# Reshaping a minibinder against carbonic anhydrase

Carbonic anhydrase is an enzyme that interconverts carbon dioxide and bicarbonate. The site studied here combined a largely helical surface with a stretch of strand and loop near the C terminus, presenting both hydrophobic and charged side chains. Facing it was an 85-residue minibinder with an N-terminal helix and four strands.

Target sequence: MTVVSTINGHPEPIAVSQLLENNRLWAKAQVEAKPEFFQLLAQGQQPDILWIGCSDSRVPPTEILQLGPGDAFVHRNIANVVVPSDLSFLSVLQYAVEVLMVRHIVVCGHYSCGGVLAAMSSKRFGLIDNWLQQVKDVYQQHIDVISALPTESERSDIMCELNTLNSLAKVTSTSIVRTAWERGQPLTVHGWCYRLSDGCIRDLGLIVDSQEGLDIKLAKTFANKKHPVP

Starting binder: MNEEIRKIVLEMYEFARENGLAFLAFSLDYDGDKAYVFLFYDPDSDEFYTVYVATFDEDGELTLYRYPDGDEDDDDFYFFFFKRR

Computed backbone of the complex, before any changes:
Amino acid sequence: MTVVSTINGHPEPIAVSQLLENNRLWAKAQVEAKPEFFQLLAQGQQPDILWIGCSDSRVPPTEILQLGPGDAFVHRNIANVVVPSDLSFLSVLQYAVEVLMVRHIVVCGHYSCGGVLAAMSSKRFGLIDNWLQQVKDVYQQHIDVISALPTESERSDIMCELNTLNSLAKVTSTSIVRTAWERGQPLTVHGWCYRLSDGCIRDLGLIVDSQEGLDIKLAKTFANKKHPVP
Amino acid sequence: MNEEIRKIVLEMYEFARENGLAFLAFSLDYDGDKAYVFLFYDPDSDEFYTVYVATFDEDGELTLYRYPDGDEDDDDFYFFFFKRR
């Protein structure tokens, strides 16, 4: 239980030494609840999920999923972007898929994402603009769909979802995921979007568990299909 | 063309909202053409998604496809994109 005081609407600075005491109390409580908790945890980790999400401090994955230590492998960056040549991301992905054998990868974006809003604006923010180019490319790709919605809130919400979908597509396109499917490893990739204002996750409904991706079937579908809606 | 897509997107968005359905819309480049994909699903069930694909020909004429369209050969579209049974 923590009491937070504010001055002029700003929380008091964190006493860093208090964080260490908070940790000691937390560890003691874990042992009191389950004496072998840390002994078992130290033997290794067997998470079933890799979380790929935003660095936003308001979106802590294990807390919002009611998970504990050892339950999720986690990668976070600004705007939950996946860059196929990003060795930091690829290393996390390889370990999760090939060593930990997770069965689920969750790409979870969030509404009101500062990086997404920045990418939708014409403002320049400095060095981060280079990272956000990935998000700006998604925005331009879908501009016709996004701009059709009547409010800024609706446009930003669908853009957050589309950015998440793009990252999901990039995960499924990696050699790591494709090779796992080729060897028959059960692996499902999910797209989620977290809403800051109510704390709820929306499942975007885009679930991929095989190598036959949308682009291959759409190409074949456009070549061979046939019955337009009147 | 841009105006026609805006109308379709808004109509589909409003339909989803009125019926409690999830709605996602995006564009794809396919073989030099641009396609717009619109998805509806009930987030509280395991039902298959309904997907619309809009294309425009060289004269700007809209063609709208719906999946599934009742043809059993079209079931493969769901497996590629939305494997939620």
């Amino acid at each position: 239980m923590t009491v937070v005081s504010t001055i002029n609407g700003h929380p008091e600075p964190i006493a860093v030494s208090q964080l260490l005491e908070n940790n000691r109390l937390w560890a003691k409580a874990q042992v009191e609840a389950k004496p072998e908790f840390f002994q078992l945890l130290a033997q290794g980790q067997q998470p079933d999920i890799l979380w790929i999400g935003c660095s936003d401090s308001r979106v802590p994955p294990t807390e919002i999923l009611q998970l504990g230590p050892g339950d999720a492998f986690v990668h976070r960056n600004i705007a939950n972007v996946v860059v196929p040549s990003d060795l930091s991301f690829l290393s996390v992905l390889q370990y999760a898929v090939e060593v930990l054998m997770v069965r689920h990868i969750v790409v979870c974006g969030h509404y009101s994402c500062g990086g997404v809003l920045a990418a939708m604006s014409s403002k320049r923010f400095g060095l981060i603009d280079n990272w956000l180019q990935q998000v700006k490319d998604v925005y331009q790709q879908h501009i016709d769909v996004i701009s059709a919605l009547p409010t800024e809130s609706e446009r930003s919400d669908i853009m957050c979802e589309l950015n998440t979908l793009n990252s999901l597509a990039k995960v499924t396109s990696t050699s790591i995921v494709r090779t796992a499917w080729e060897r028959g490893q059960p692996l499902t990739v999910h797209g989620w979007c977290y809403r800051l204002s109510d704390g709820c996750i929306r499942d975007l409904g885009l679930i991929v568990d095989s190598q036959e991706g949308l682009d291959i079937k759409l190409a074949k579908t456009f070549a061979n299909k046939k019955h337009p809606v009147p | 063309m841009n105006e026609e897509i805006r109308k379709i997107v808004l109509e589909m968005y409003e339909f989803a909202r009125e019926n409690g359905l999830a709605f996602l819309a995006f564009s794809l480049d396919y073989d030099g053409d641009k396609a717009y994909v619109f998805l509806f699903y009930d987030p509280d069930s395991d039902e298959f998604y309904t997907v619309y694909v809009a294309t425009f020909d060289e004269d700007g004429e809209l063609t709208l496809y719906r999946y599934p369209d009742g043809d059993e050969d079209d079931d493969d579209f769901y497996f590629f994109f939305f494997k939620r049974r």

All structures were modeled, and every binding outcome is a prediction drawn from those models, not a measurement. Each round applied swaps to the working design, the best so far, and was judged against it. Residues numbered up to 85 are the binder's; all higher numbers are the target's.

## Round 1: F26H + Y36W

On the binder's first strand, Phe26 lay against the target's Leu162 and Leu165. On the second, Tyr36 hydrogen-bonded to Asp144 and rested on it and Val145. The swaps were predicted to destabilize the complex, and no reliable pose emerged. Histidine is polar for a leucine patch and tryptophan lacks tyrosine's hydroxyl, so either could have been responsible.

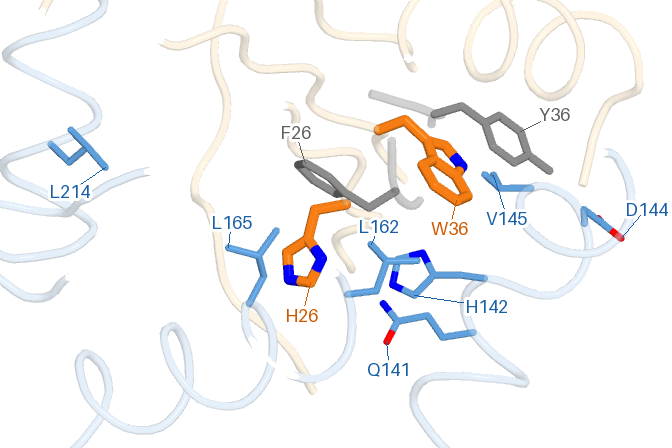
Y36W and F26H near Asp144, Val145, Leu162 and Leu165, with old side chains gray, new ones orange and target residues blue. Each close-up shows one of several predicted models, with close polar atoms joined by dashes; some don't hold up in repeat predictions, and the text doesn't count them.

## Round 2: K34R + Y36K

Both second-strand residues engaged Asp144, Lys34 through a salt bridge and Tyr36 through its hydrogen bond. Destabilization was the prediction, and the binder could not be placed with confidence. Positive charge beside an aspartate was apparently not enough; lysine may have lacked the shape that let tyrosine also cover Val145.

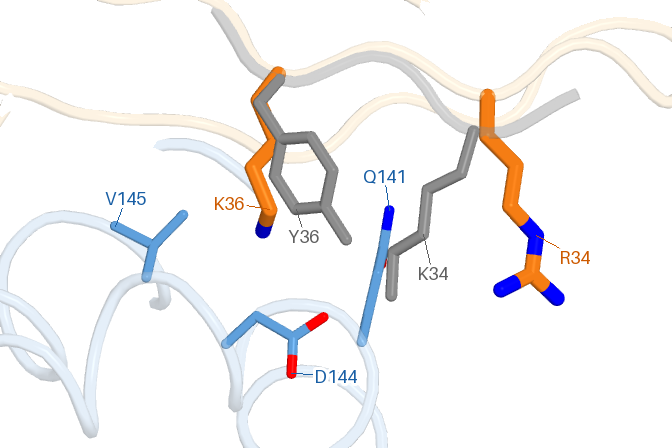
Y36K and K34R near Asp144 and Val145, overlaid on the earlier pose.

## Round 3: Y41R + D46G

Tyr41, on the second strand, lay along Asp203 to Gly205 and hydrogen-bonded to the backbone there. Asp46, in a loop, had no lasting target contact. This pair was predicted to stabilize the complex and entered the working design.

Arg41 packed against Leu204 and Gly205. The pose shifted, bringing Tyr13 onto Pro150 and Tyr65 onto Lys226, while the Arg17–Glu154 salt bridge and Tyr49's contact with Gly205 disappeared. Gly46 stayed off the target but may have eased its loop; the contacts did not clearly explain the gain.

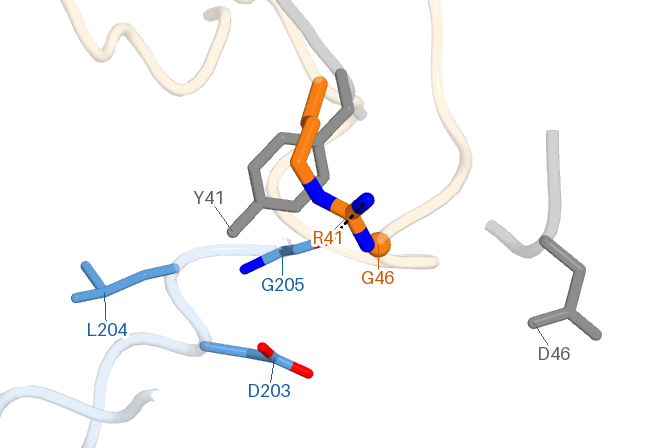
Y41R and D46G, with the target's Asp203, Leu204 and Gly205.

## Round 4: F26M + R84L

Phe26 now rested on Leu162, and Arg84, in the binder's tail, sat near the like-charged Arg178. The modeled complex was stabilized, so both swaps were kept.

Met26 lightly touched His142, Val145 and Leu162, while Leu84 made no steady contact. In the shifted pose, Ser27 gained a backbone hydrogen bond to Gln141 and Tyr65 left Lys226. Flexible methionine may have let the strand settle, or removing the repulsion may have helped.

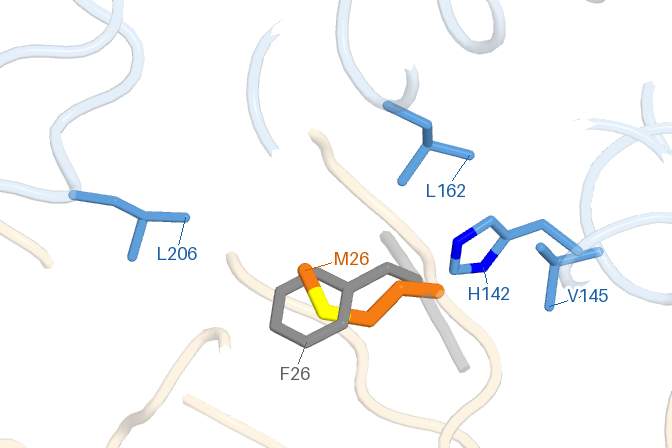
F26M beside His142, Val145 and Leu162.

## Round 5: A35I + Y78F

Ala35, on the second strand, touched Phe222; the loop residue Tyr78 had no regular partner. Predicted stability was about the same, and the swaps were not adopted. Neither new side chain held a target contact, suggesting that the added hydrophobicity found nothing to bury.

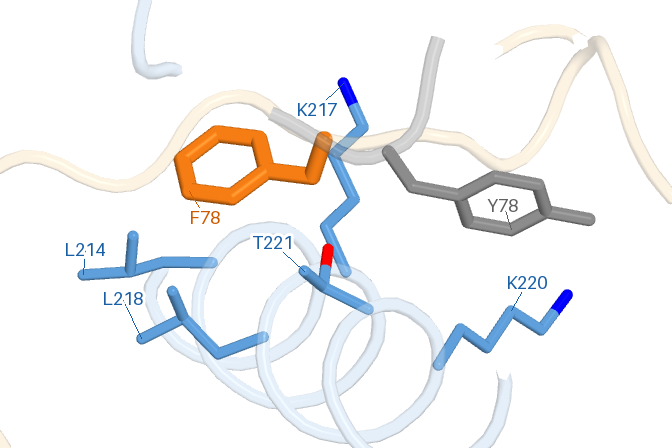
Y78F near Leu214, Lys217 and Leu218.

## Round 6: L28K + F48L

Leu28, on the first strand, grazed Gln141, and Phe48 packed from a loop against Gly205 and Leu206. The swaps were predicted to destabilize the complex severely, leaving no trustworthy pose. Lysine may have introduced an awkward charge, or leucine may have covered Leu206 less well than the ring.

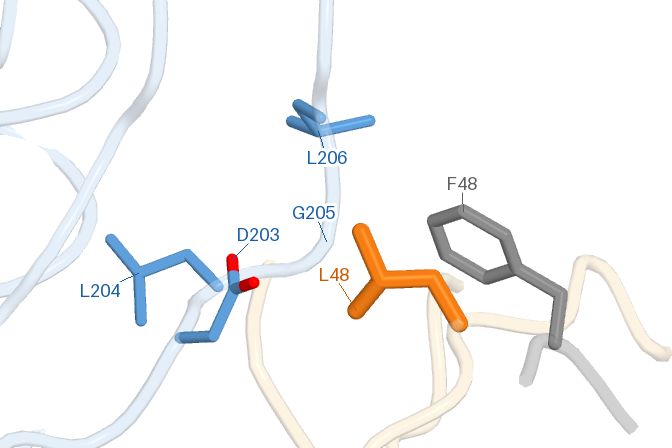
F48L beside Gly205 and Leu206, overlaid on the earlier pose.

## Round 7: L24A + F80H

Leu24, on the first strand, packed against Leu162 and Leu165, while Phe80 in the tail brushed Leu214 and Lys217. The prediction was a strongly destabilized complex.

Ala24 lost its target contacts, and His80 only skimmed Gly213, Leu214 and Lys217. The shifted pose added an Arg6 hydrogen bond to the Ser147 backbone and put Phe82 on Leu206, but pulled Tyr67 off Lys225. Uncovering the leucines seemed the likelier cost, though it was not tested alone.

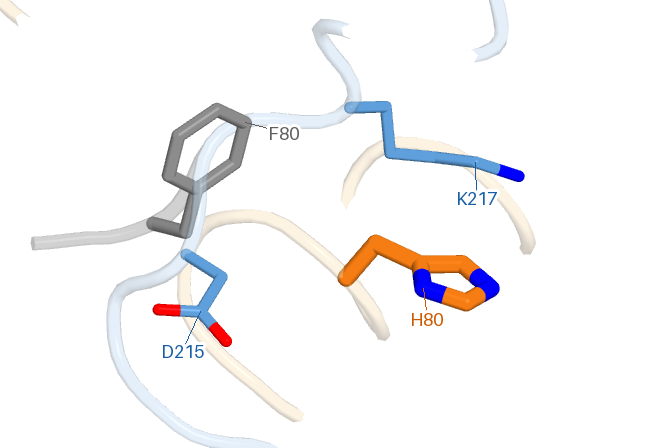
F80H near Asp215 and Lys217, with the old binder overlaid on the new pose.

## Round 8: M26V + F79I

Met26 lightly contacted His142, Val145 and Leu162, and the tail's Phe79 rested on Leu206. Together the swaps were predicted to destabilize the complex. Val26 no longer reached Val145, Ile79 just grazed Leu206 and Thr221, and the Met1–Asp144 and Tyr67–Lys225 contacts vanished. Short, branched valine may have filled the space less well than methionine.

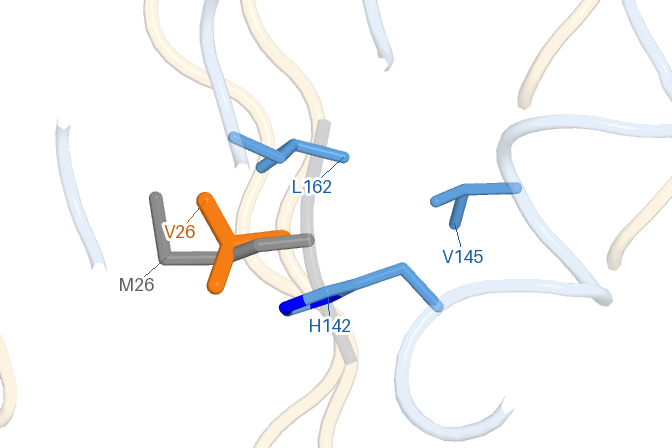
M26V beside His142, Val145 and Leu162.

## Round 9: Y67V + F81Y

Tyr67, on the fourth strand, packed against and hydrogen-bonded to Lys225. Phe81, in the tail, lay on Leu165, Ala169 and Leu206. Modeled stability hardly moved, and the working design stood. After a pose shift, Val67 was off the target and Tyr81 only brushed Ala169 and Ile216, so the original contacts appeared dispensable.

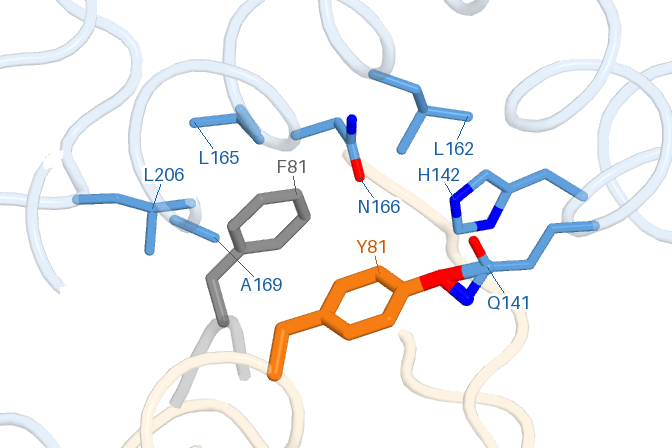
F81Y near Leu165, Ala169 and Leu206.

## Round 10: D31K + R41A

Asp31 sat in a loop without a steady partner. Arg41 by now hydrogen-bonded to the backbone of Asp203 and Leu204, besides packing on Leu204 and Gly205. No appreciable change in stability was predicted, and neither swap was kept.

The pose shifted, neither new residue engaged the target, and Tyr67 left Lys225. That alanine was tolerated cautioned against crediting arginine's contacts for the gain in round 3.

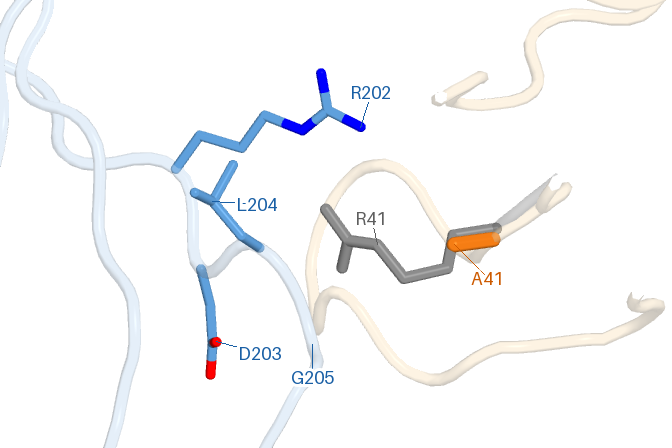
R41A beside Asp203, Leu204 and Gly205.

## Round 11: F23Q + A25F

On the first strand, Phe23 grazed Leu149 and Glu161, and Ala25 sat against Val145. A large destabilization was predicted, with no dependable pose. Phenylalanine may have been too bulky for alanine's space, and glutamine removed a ring that could have supported the binder's fold.

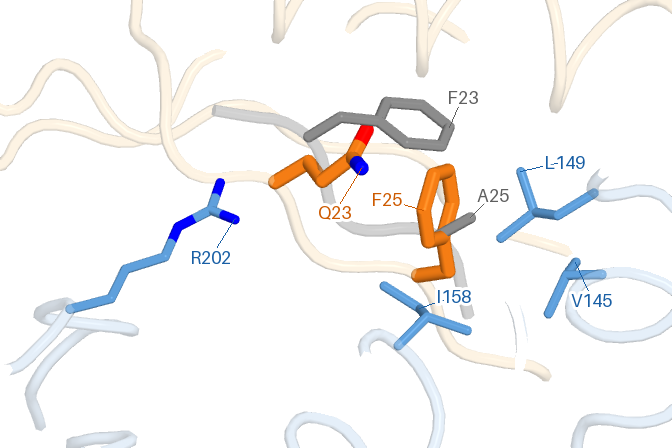
A25F and F23Q near Val145, Leu149 and Ile158.

## Round 12: L10W + Y67R

Leu10, on the binder's helix, just reached Ala148 and Pro150; Tyr67 packed against and hydrogen-bonded to Lys225. The complex was predicted to be much less stable, and its pose was uncertain. Since valine had been tolerated at 67, crowding by tryptophan or repulsion between Arg67 and Lys225 seemed likelier than the loss of tyrosine.

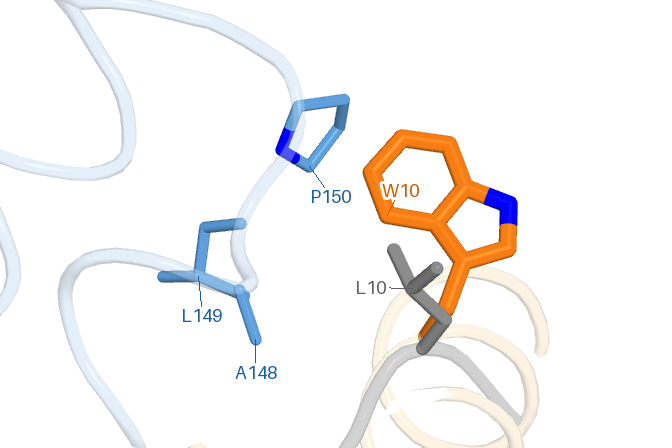
L10W beside Ala148, Leu149 and Pro150, overlaid on the earlier pose.

## Round 13: R6N + F23Y

Arg6 packed from the helix onto Ala148, and Phe23 lightly touched Leu149 and Glu161. These swaps were predicted to destabilize the complex sharply, and no convincing pose was found. Asparagine lacks arginine's reach. Both replacements of Phe23 had also added polarity, which that position may not tolerate, though neither was tried alone.

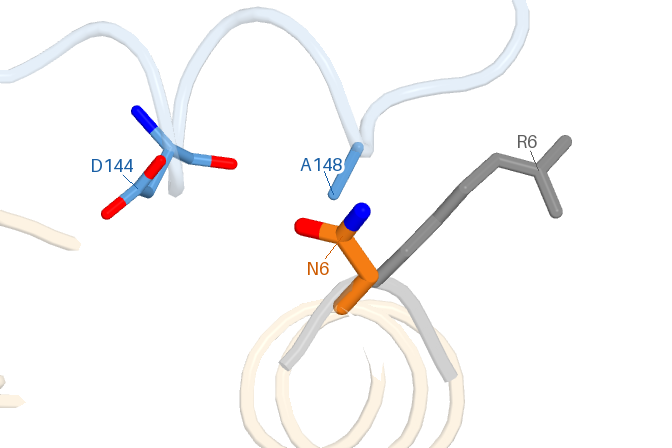
R6N near Asp144 and Ala148.

## Round 14: Y30K + D57M

Tyr30, on the first strand, lay against Phe222, while Asp57 on the third had no lasting contact. Predicted stability stayed level, so the working design was retained. The pose shifted and neither replacement engaged the target, suggesting that the aromatic pairing contributed little.

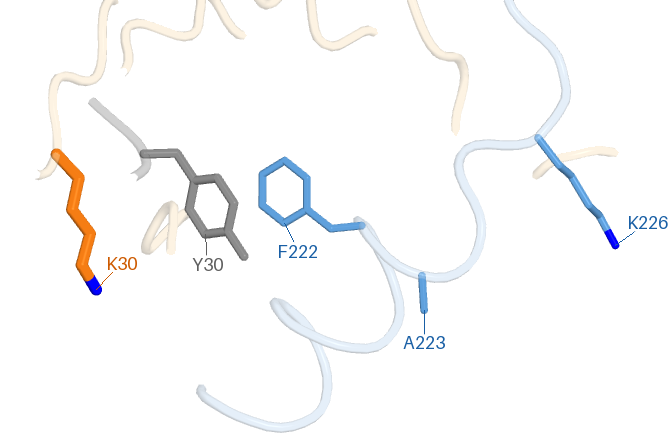
Y30K near Phe222, Ala223 and Lys226.

## Round 15: A25P + F80Y

Ala25 sat against Val145, and Phe80 brushed Leu214 and Lys217. The pair was predicted to stabilize the complex and was carried forward.

Pro25 packed against Ile158 as well as Val145, and Tyr80 lightly touched Glu212, Asp215 and Ile216. As the pose shifted, Phe82 gained Ala169 and Leu24 left Leu165. Proline plausibly added compact nonpolar surface without phenylalanine's bulk, while tyrosine's hydroxyl may have suited its more polar surroundings. Their contributions could not be separated.

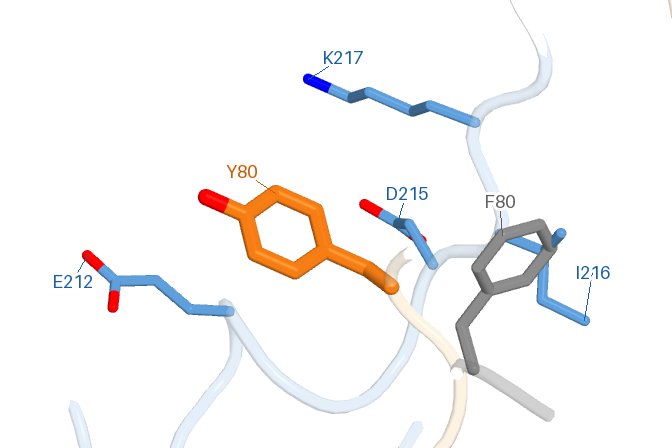
F80Y near Glu212, Asp215 and Ile216, with the old binder overlaid on the new pose.

## Round 16: Y78F + F79T

In the tail, Tyr78 grazed Lys217 and Leu218, and Phe79 now packed on Ile216 and Leu218. The complex was predicted to be about as stable as before, and the swaps were set aside. Both positions lost contact, but a shift brought Met26 onto His142, Tyr30 onto Phe222 and Tyr65 onto Pro228, perhaps compensating.

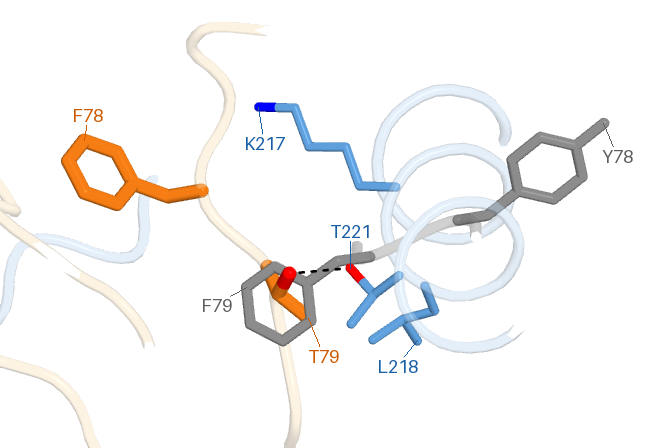
F79T and Y78F near Lys217 and Leu218, with the old binder overlaid on the new pose.

## Round 17: P25K + V53L

Pro25 lay against Val145 and Ile158, and Val53, on the third strand, touched Leu218. The models predicted marked destabilization and gave no reliable pose. A long, charged lysine probably suited the hydrophobic site poorly, although leucine, which favors strands less than valine does, may have contributed.

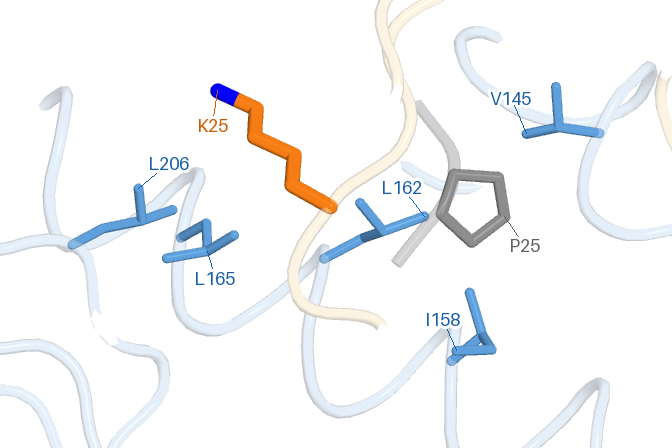
P25K near Val145, Ile158 and Leu162, overlaid on the earlier pose.

## Round 18: D33Y + T63I

Neither Asp33, on the second strand, nor Thr63, on the fourth, had a steady target contact. Predicted stability was essentially unchanged, and the swaps were not taken up. Both new residues stayed off the target. The pose shifted and the Lys34–Asp144 salt bridge broke, apparently at little cost.

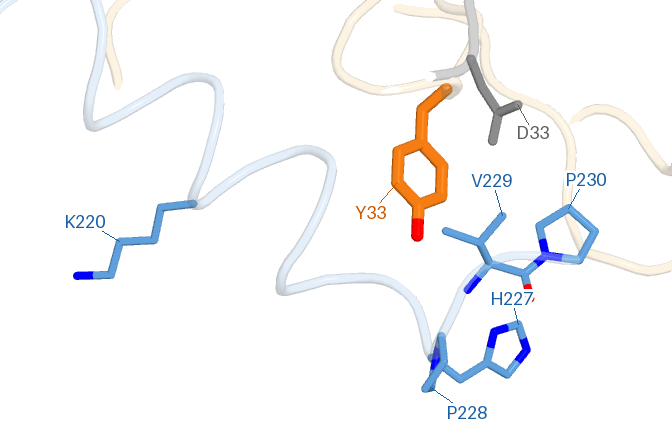
D33Y near His227, Pro228 and Val229.

## The final design

The best design came from round 15 and carried A25P + F26M + Y41R + D46G + F80Y + R84L. It was predicted to form a far more stable complex than the starting binder, with a confidently modeled interface.

Final binder: MNEEIRKIVLEMYEFARENGLAFLPMSLDYDGDKAYVFLFRDPDSGEFYTVYVATFDEDGELTLYRYPDGDEDDDDFYFYFFKLR

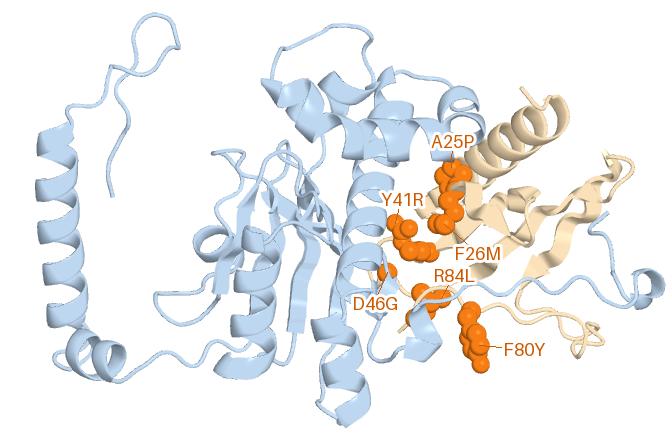
The final complex, target pale blue and binder pale orange, with side chains that differ from the start as orange spheres.

## What the target wants

The predictions favored a close nonpolar fit between the binder's first strand and the target's Val145, Ile158 and Leu162: leucine at 24, compact proline at 25 and flexible methionine at 26. Beside these, Ser27 hydrogen-bonded to Gln141 and His142, and Tyr36 offered both a hydroxyl for Asp144 and a ring for Val145. From the helix, Arg6 and Val9 covered Ala148, while Tyr13 lay on Leu149 and Pro150 and hydrogen-bonded to Glu154.

Farther along, Leu39 and Phe81 covered Leu206, Val53 met Leu218, and Leu64 paired its backbone with Val229. Tyrosine at 80 and an uncharged residue at 84 accompanied predicted gains. Positions 30, 41, 78 and 81 accepted substitutions, so a modeled contact was not necessarily an important one.

The predictions disfavored designs with bulk or charge at 25, alanine at 24, histidine or valine at 26, or replacements for Phe23 or Tyr36. The same went for those with asparagine at 6, tryptophan at 10, lysine at 28, leucine at 48 or 53, or arginine at 67. Because every swap came with a partner, these preferences remained inferences about individual positions.